The target was a glutaredoxin-like protein from Bilateria.

Target sequence: MSVLLHLSPRLRAIISSPRRVLGIAHASSSTALPVLTLYTKDPCSLCDQAKARLQPFQGQFHLQEVDITAPENAHWFELYRYEIPVFHFQDQFLCQNRIDTDLLKRALAQYAAQPNECQS

Starting minibinder sequence: MKKITITFEGPKELEKDAERAAKLSLSRVKMQAKRPSEEKAEVNIIVEVGGKEIRESFVVNAGKVFDENVLNVATSISLRFGFDKKIEIQ

Backbone model:
Amino acid sequence: MSVLLHLSPRLRAIISSPRRVLGIAHASSSTALPVLTLYTKDPCSLCDQAKARLQPFQGQFHLQEVDITAPENAHWFELYRYEIPVFHFQDQFLCQNRIDTDLLKRALAQYAAQPNECQS
Amino acid sequence: MKKITITFEGPKELEKDAERAAKLSLSRVKMQAKRPSEEKAEVNIIVEVGGKEIRESFVVNAGKVFDENVLNVATSISLRFGFDKKIEIQ
């Protein structure tokens, strides 16, 4: 947590900063599926329930799972150990404790609307 | 004491949601602040819409991950209602 106590630019950097190079990659991947990240552990019945609720959205995103108990994920463990399941969409916080399907729908709609308009 | 200000801004069409956004923000920040802590923070929630302003101010426990939790709340509220967000820490 040490870097996050300052919240300024470092907090934004943890959320994955955009770069000029990403603009080029974004153009080449305008049809790419967005990434939905699930912060989880084994076992986690609430995480399993949340994944089941994602069935109607199958094919609209790539699901990545992050095991917060893994040694390399100490930061996520400190931040999310009492809050899992936690979801990020395109590296930004979406929701916690459960999947909020209304928010997921909004995030998916924003993503679908952006590729053509963001390039202008 | 640390002071965190969340400002939500939006066009006049969002005026009907301003009070709900402020109250939901307050409720969610307080949920994140339930954990014991020796440190405290003053939180200011401001919603500016249609030339009007709603302001909520309160003091909460500010644990180790508090700043990130406040950012997460702000991001969620911004997405849910369509407000732009700004966070200032003093």

All structures were computer models, and every effect on binding was predicted from them rather than measured.

## Mutant 1: R35E

R35, in a binder loop, lay against target Y82 and formed a salt bridge with target E83. Reversing its charge with R35E was predicted to be damaging, and the starting design remained the running best. The glutamate still reached Y82, but the salt bridge was gone and the binder shifted on the target. Replacing an attraction to E83 with a like charge probably explained the loss.

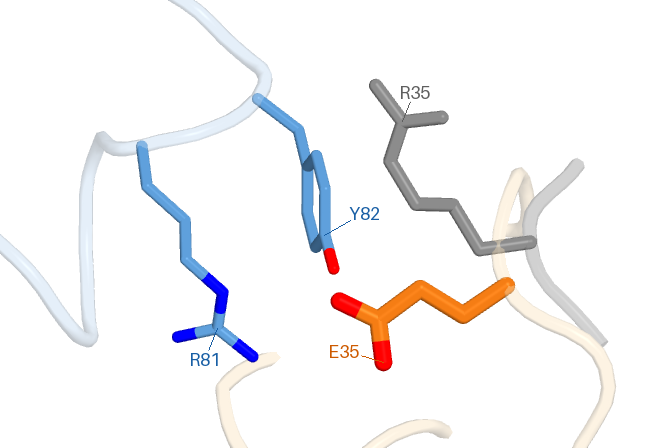
R35E near target R81 and Y82, with the old binder overlaid on the new pose, the old side chain in gray, the new one in orange and target residues in blue. Throughout, dashed lines are the polar contacts of just the one model drawn; a bond that most other predictions lack is treated as absent in the text.

## Mutant 2: N72F/L79F/I89V

Two phenylalanines went into binder helix 2, replacing N72, which touched target F93, and L79, which sat against target L103, R106 and A107. I89V shortened a strand 4 residue with no consistent target contact. Predicted affinity decreased sharply. The binder could not be placed reliably on the target, so there were no new contacts to interpret. The rings may have crowded the interface, although the three mutations were not separated here.

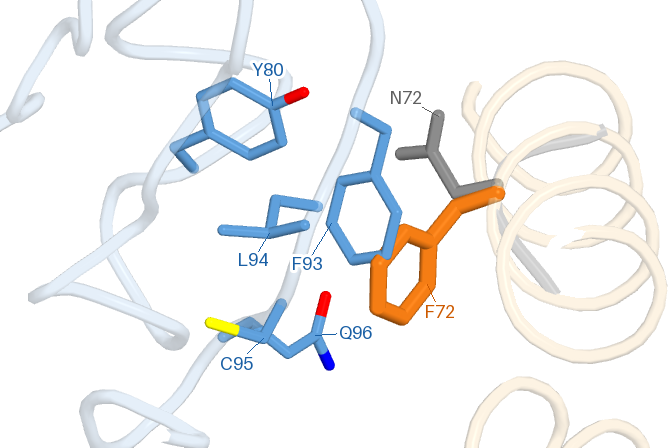
N72F overlaid on the earlier design's pose, beside target Y80, F93, L94, C95 and Q96.

## Mutant 3: L71F

L71F enlarged a residue of binder helix 2 that had no lasting contact with the target. The mutation was predicted to be tolerated, with no gain, and was not kept. Although the pose moved, the phenylalanine found no steady partner either, suggesting that this position contributed little to the interface.

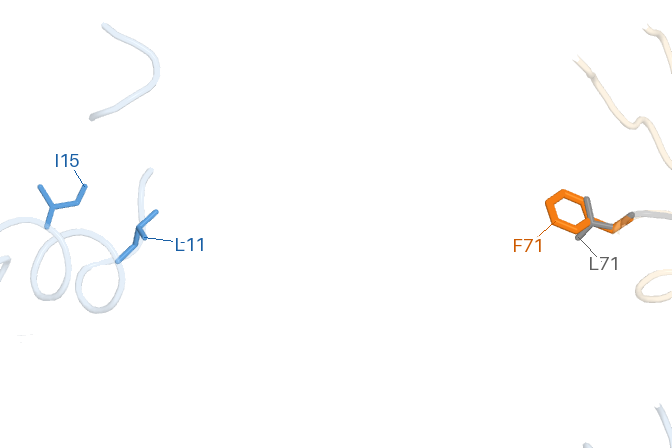
L71F, shown with target L11 and I15.

## Mutant 4: V65I/E68D/L71N

This mutant changed binder loop residue V65, which rested on target E78 and L79, along with E68 and the noncontacting L71 in helix 2. E68 had touched target L4 and L79 and hydrogen-bonded to target H75. Predicted affinity was essentially unchanged, and the starting design stayed in place. In a shifted pose, I65 kept the valine's partners, D68 retained only target L79, and N71 remained unengaged. The bond to H75 therefore seemed dispensable, unless another change offset its loss.

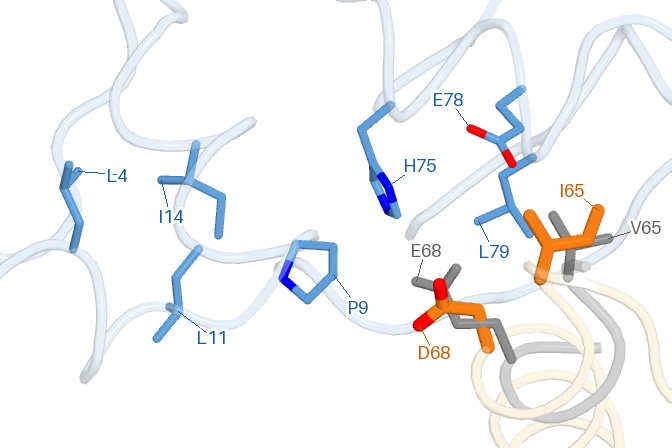
E68D and V65I among target residues including L4, H75, E78 and L79.

## Mutant 5: R35D

R35D put a short acidic side chain in place of the binder loop arginine that contacted target Y82 and paired with target E83. It was predicted to be severely damaging, and no dependable pose emerged. As with glutamate, repulsion from E83 was a plausible cause. Aspartate's shorter reach might also have compromised packing against Y82, but there were no contacts to confirm this.

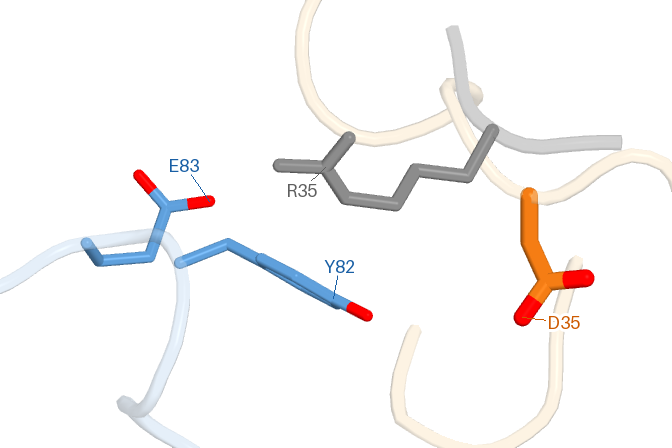
R35D beside target Y82 and E83.

## Mutant 6: E68D/L79I/R80L

All three mutations lay in binder helix 2. E68 had contacted target L4, H75 and L79, while binder L79 nestled against target L103, R106 and A107. R80 had formed a salt bridge with target D100, touched L103 and made a backbone hydrogen bond with R106. Together, the changes brought a large decrease in predicted affinity and left the binding arrangement uncertain. Because E68D had been tolerated in mutant 4, the likelier causes were isoleucine's different branching and the removal of arginine's charge.

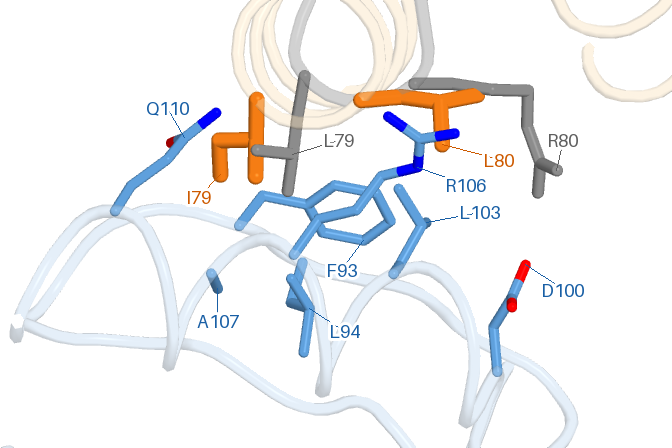
L79I and R80L with the target surface around D100, L103, R106 and A107.

## Mutant 7: L79F

Here L79F appeared alone, replacing the helix 2 leucine that met target L103, R106 and A107. Predicted affinity decreased. The ring kept those partners and also reached target L94 and Q110, while the binder changed position. Wider contact thus brought no benefit, perhaps because accommodating the ring disturbed the fit of the rest of the helix.

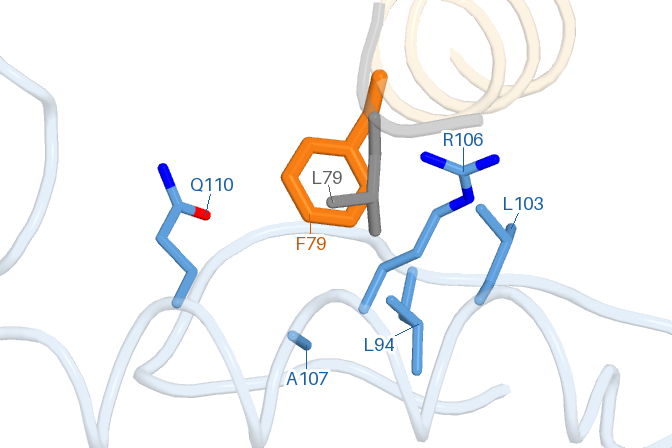
Binder L79F against target L94, L103, R106, A107 and Q110.

## Mutant 8: V65Q/N72D/L79V

These mutations spanned the binder's contact face, from loop residue V65 on target E78 and L79, through N72 on target F93, to binder L79 on target L103, R106 and A107. The combination was predicted to be highly damaging. Modelling gave no trustworthy placement. Valine is shorter than leucine and less favorable in helices, and aspartate would have put a charge beside F93, so either could have contributed, as could the more polar residue at 65.

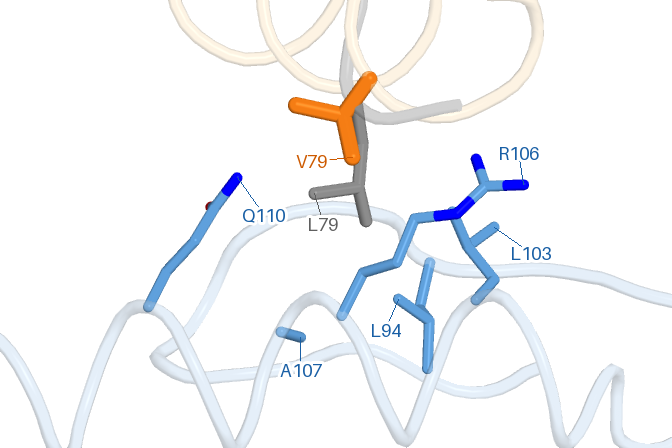
Binder L79V, drawn with target L94, L103, R106, A107 and Q110.

## Mutant 9: T75Q

T75, in binder helix 2, only grazed target F93. Lengthening it with T75Q was predicted to be advantageous, and this mutant became the running best. The pose adjusted, and the glutamine settled against both Q92 and F93 on a target strand. Its extra reach probably bridged a gap that threonine left open, offering methylene groups to the aromatic ring and an amide to the polar Q92.

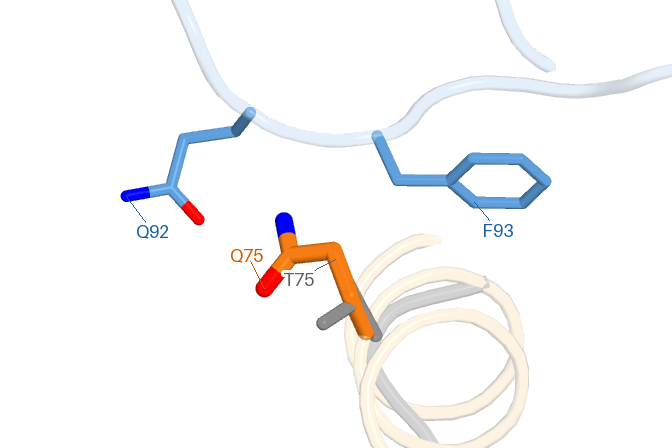
T75Q next to target Q92 and F93.

## Mutant 10: L26E/E68Q/N69K

Three mutations were added to the T75Q design. L26, in binder helix 1, had no regular target partner. In helix 2, E68 hydrogen-bonded to target H75 and leaned on target L79, which N69 only brushed. Predicted affinity increased, and all three were carried forward in the new running best.

K69 formed a salt bridge with target E83, Q68 kept target L79 but lost the bond to H75, and E26 stayed off the interface. The new charge pair was the most evident explanation, and removing an acid near this acidic patch may have helped, but none of the mutations was tested alone.

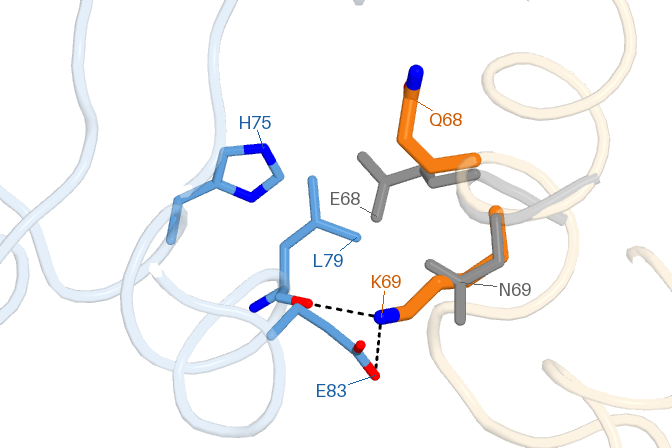
E68Q and N69K with target H75, L79 and E83.

## Mutant 11: D84L

D84L exchanged an acid for a hydrophobic residue in binder strand 4, at a site without persistent target contact. Predicted affinity stayed about level with that of mutant 10, which remained the running best. The binder moved, but the leucine did not engage the target, which probably explained why so different a side chain mattered so little.

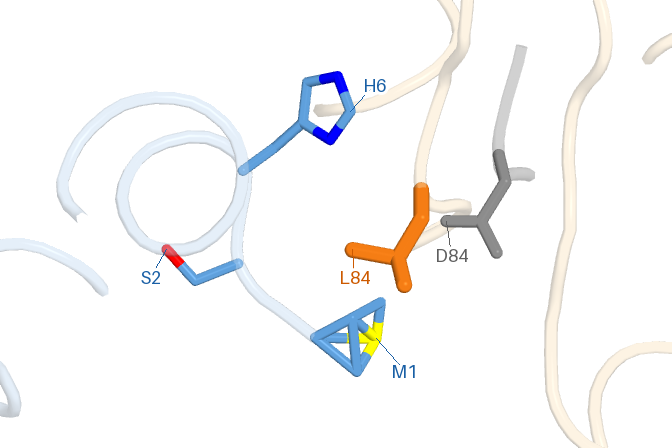
D84L, shown with target M1, S2 and H6.

## Mutant 12: V65F

V65F placed an aromatic ring in the binder loop where valine lay on target E78 and L79. It was predicted to be tolerated but offered no advantage, so valine was retained. Phenylalanine touched the same residues, as isoleucine had in mutant 4. This site apparently had room for larger hydrophobic groups without offering them anything more to grip.

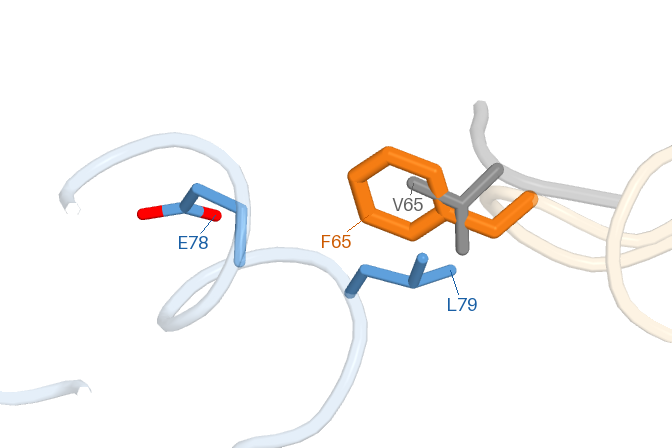
V65F beside target E78 and L79.

## Mutant 13: L79Q

L79Q introduced a polar amide where the binder's helix 2 leucine had fitted against target L103, R106 and A107. A steep decrease in predicted affinity followed. Glutamine kept L103 and made a backbone hydrogen bond with R106, but lost its packing against R106 and A107. The neighboring salt bridge between binder R80 and target D100 also disappeared. Leucine therefore seemed both to cover a nonpolar patch and to help position its neighbor.

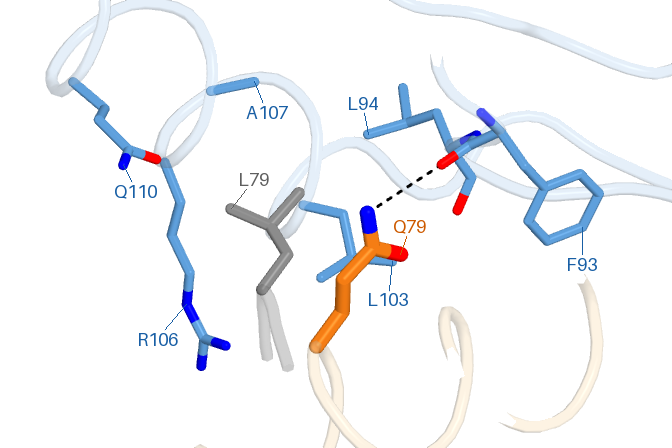
Binder L79Q amid target F93, L94, L103, R106, A107 and Q110.

## Mutant 14: R35Y/K69L/R80L

This mutant removed three positive charges from the binder. In the running best, loop residue R35 touched target Y82, while in helix 2 K69 paired with target E83, and R80 paired with target D100 and made a backbone hydrogen bond with target R106. The set was predicted to be strongly damaging.

Y35 still met Y82, but L69 only skimmed target L79, E83 and Q96. L80 kept the backbone bond and lay against target L103 and R106, and binder Q32 gained a hydrogen bond to target Q96. These contacts apparently could not make up for losing both salt bridges, though each mutation's share was unresolved.

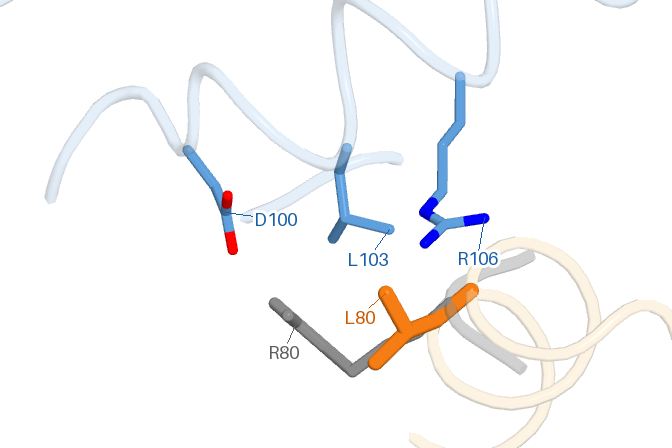
R80L near target D100, L103 and R106.

## Mutant 15: Q32N/Q75T/L79E

Q32, in binder helix 1, had made only glancing contact with target E83 and Q96. In helix 2, Q75 had hydrogen-bonded to target Q92 and rested on it and F93, while L79 covered target L103, R106 and A107. With all three replaced, predicted affinity decreased greatly.

In the altered pose, N32 hydrogen-bonded to Q96, but T75 scarcely reached Q92 and F93, and E79 had only faint contact with target Q92, L103, R106 and Q110. Undoing T75Q while placing a charge on a nonpolar patch probably loosened helix 2 at successive turns.

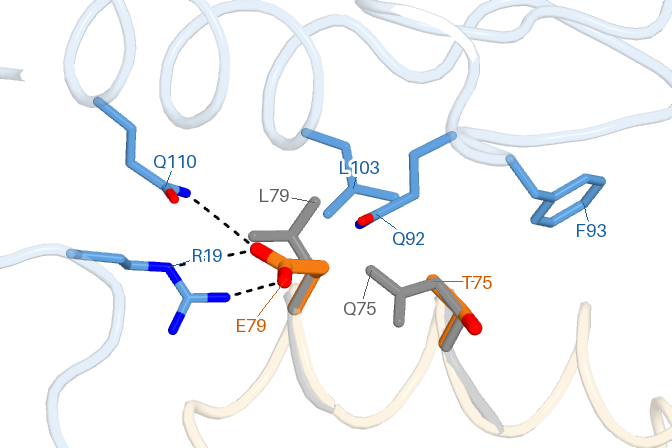
L79E and Q75T near target Q92, F93, L103 and Q110, with the old binder overlaid on the new pose.

## Mutant 16: Q32Y/V65W/L79Q

Large aromatics replaced binder Q32, which lightly touched target E83 and Q96, and V65, which sat on target E78 and L79. Glutamine again replaced the binder leucine facing target L103, R106 and A107. The result was predicted to be very damaging, and no credible complex was obtained. L79Q had caused a large loss by itself and could have accounted for this one, leaving the effects of the aromatics unknown.

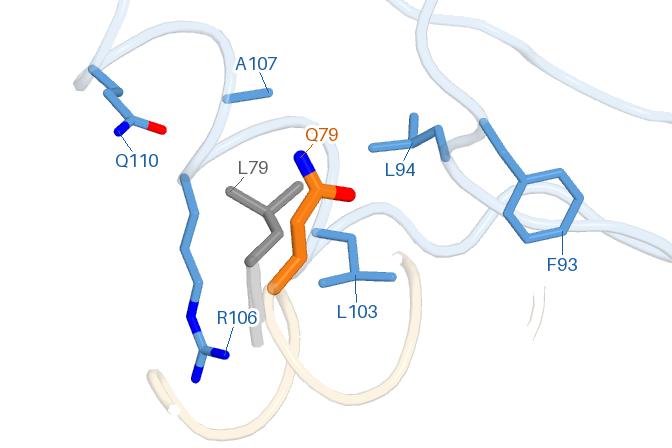
Binder L79Q with the target residues around L103, R106 and A107.

## Mutant 17: R80S

R80S shortened the helix 2 residue that provided the salt bridge to target D100 and a backbone hydrogen bond with target R106. Predicted affinity decreased with this single change. The binder shifted, and serine made neither interaction, retaining only marginal contact with target L103 and R106. Arginine's length and charge probably both mattered, consistent with the losses in the two mutants containing R80L.

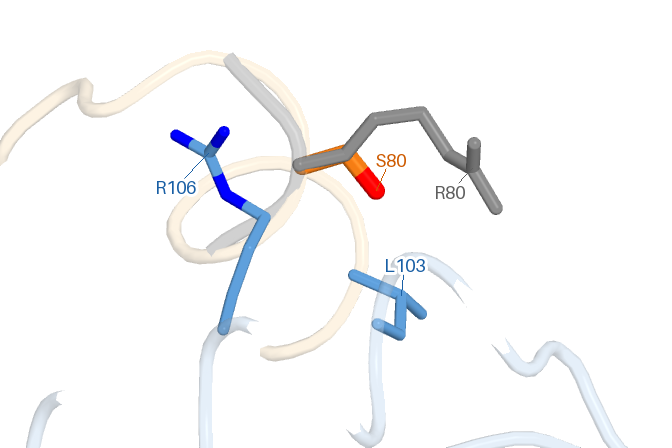
R80S beside target L103 and R106, with the old binder superimposed on the new pose.

## Mutant 18: L79Y

L79Y put a hydroxyl-bearing ring at the helix 2 position that contacted target L103, R106 and A107. The mutation was predicted to be severely damaging. Tyrosine touched target L94 and A107 but no longer packed against L103 or R106. As with phenylalanine, the ring probably fitted this surface less well than leucine, and its polar tip may have added to the cost.

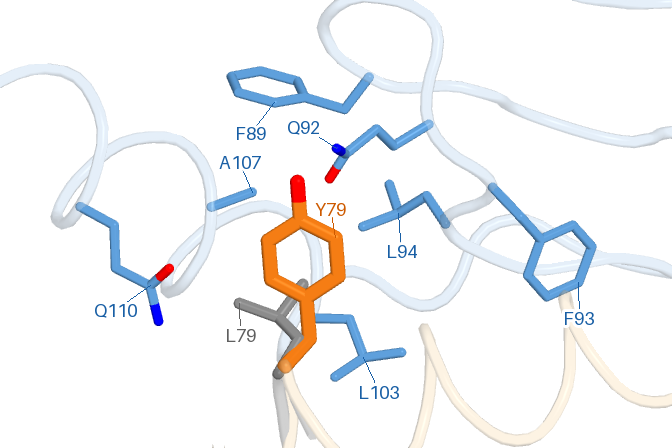
Binder L79Y among target residues including F93, L94, L103 and A107.

## The final design and what the predictions favored

The overall best was mutant 10, which carried L26E/E68Q/N69K/T75Q and had a much higher predicted affinity than the starting design, with a confidently modelled interface.

Final sequence: MKKITITFEGPKELEKDAERAAKLSESRVKMQAKRPSEEKAEVNIIVEVGGKEIRESFVVNAGKVFDQKVLNVAQSISLRFGFDKKIEIQ

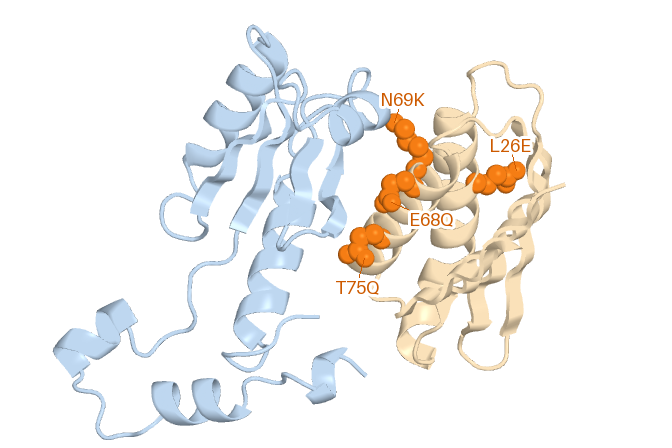
The whole final complex, with the target in pale blue, the binder in pale orange and the side chains of L26E/E68Q/N69K/T75Q as orange spheres.

Binder helix 2 carried most of the interface. The predictions favored leucine at binder position 79, against target L103, R106 and A107. Phenylalanine, tyrosine and glutamine were each damaging there, while isoleucine, valine and glutamate appeared only in damaging combinations. At position 75, they favored glutamine over the shorter threonine for reaching target Q92 and F93. Binder N72 and S76 also lay against F93, with N72 hydrogen-bonding to target Y80, although neither was varied alone.

Long, positively charged binder residues were favored opposite the target's acids: R80 for D100 and, on the evidence of combined mutations, K69 for E83. Arginine was also preferred over acids at binder position 35, though in the final model it contacted only target Y82. Binder position 65 accepted valine, isoleucine or phenylalanine against target E78 and L79, Q68 also rested on target L79, and changes at binder positions 71 and 84 made little difference. The predictions argued against acids at 35, shortening 75, removing the arginine at 80 and, most consistently, placing an aromatic or polar side chain at 79.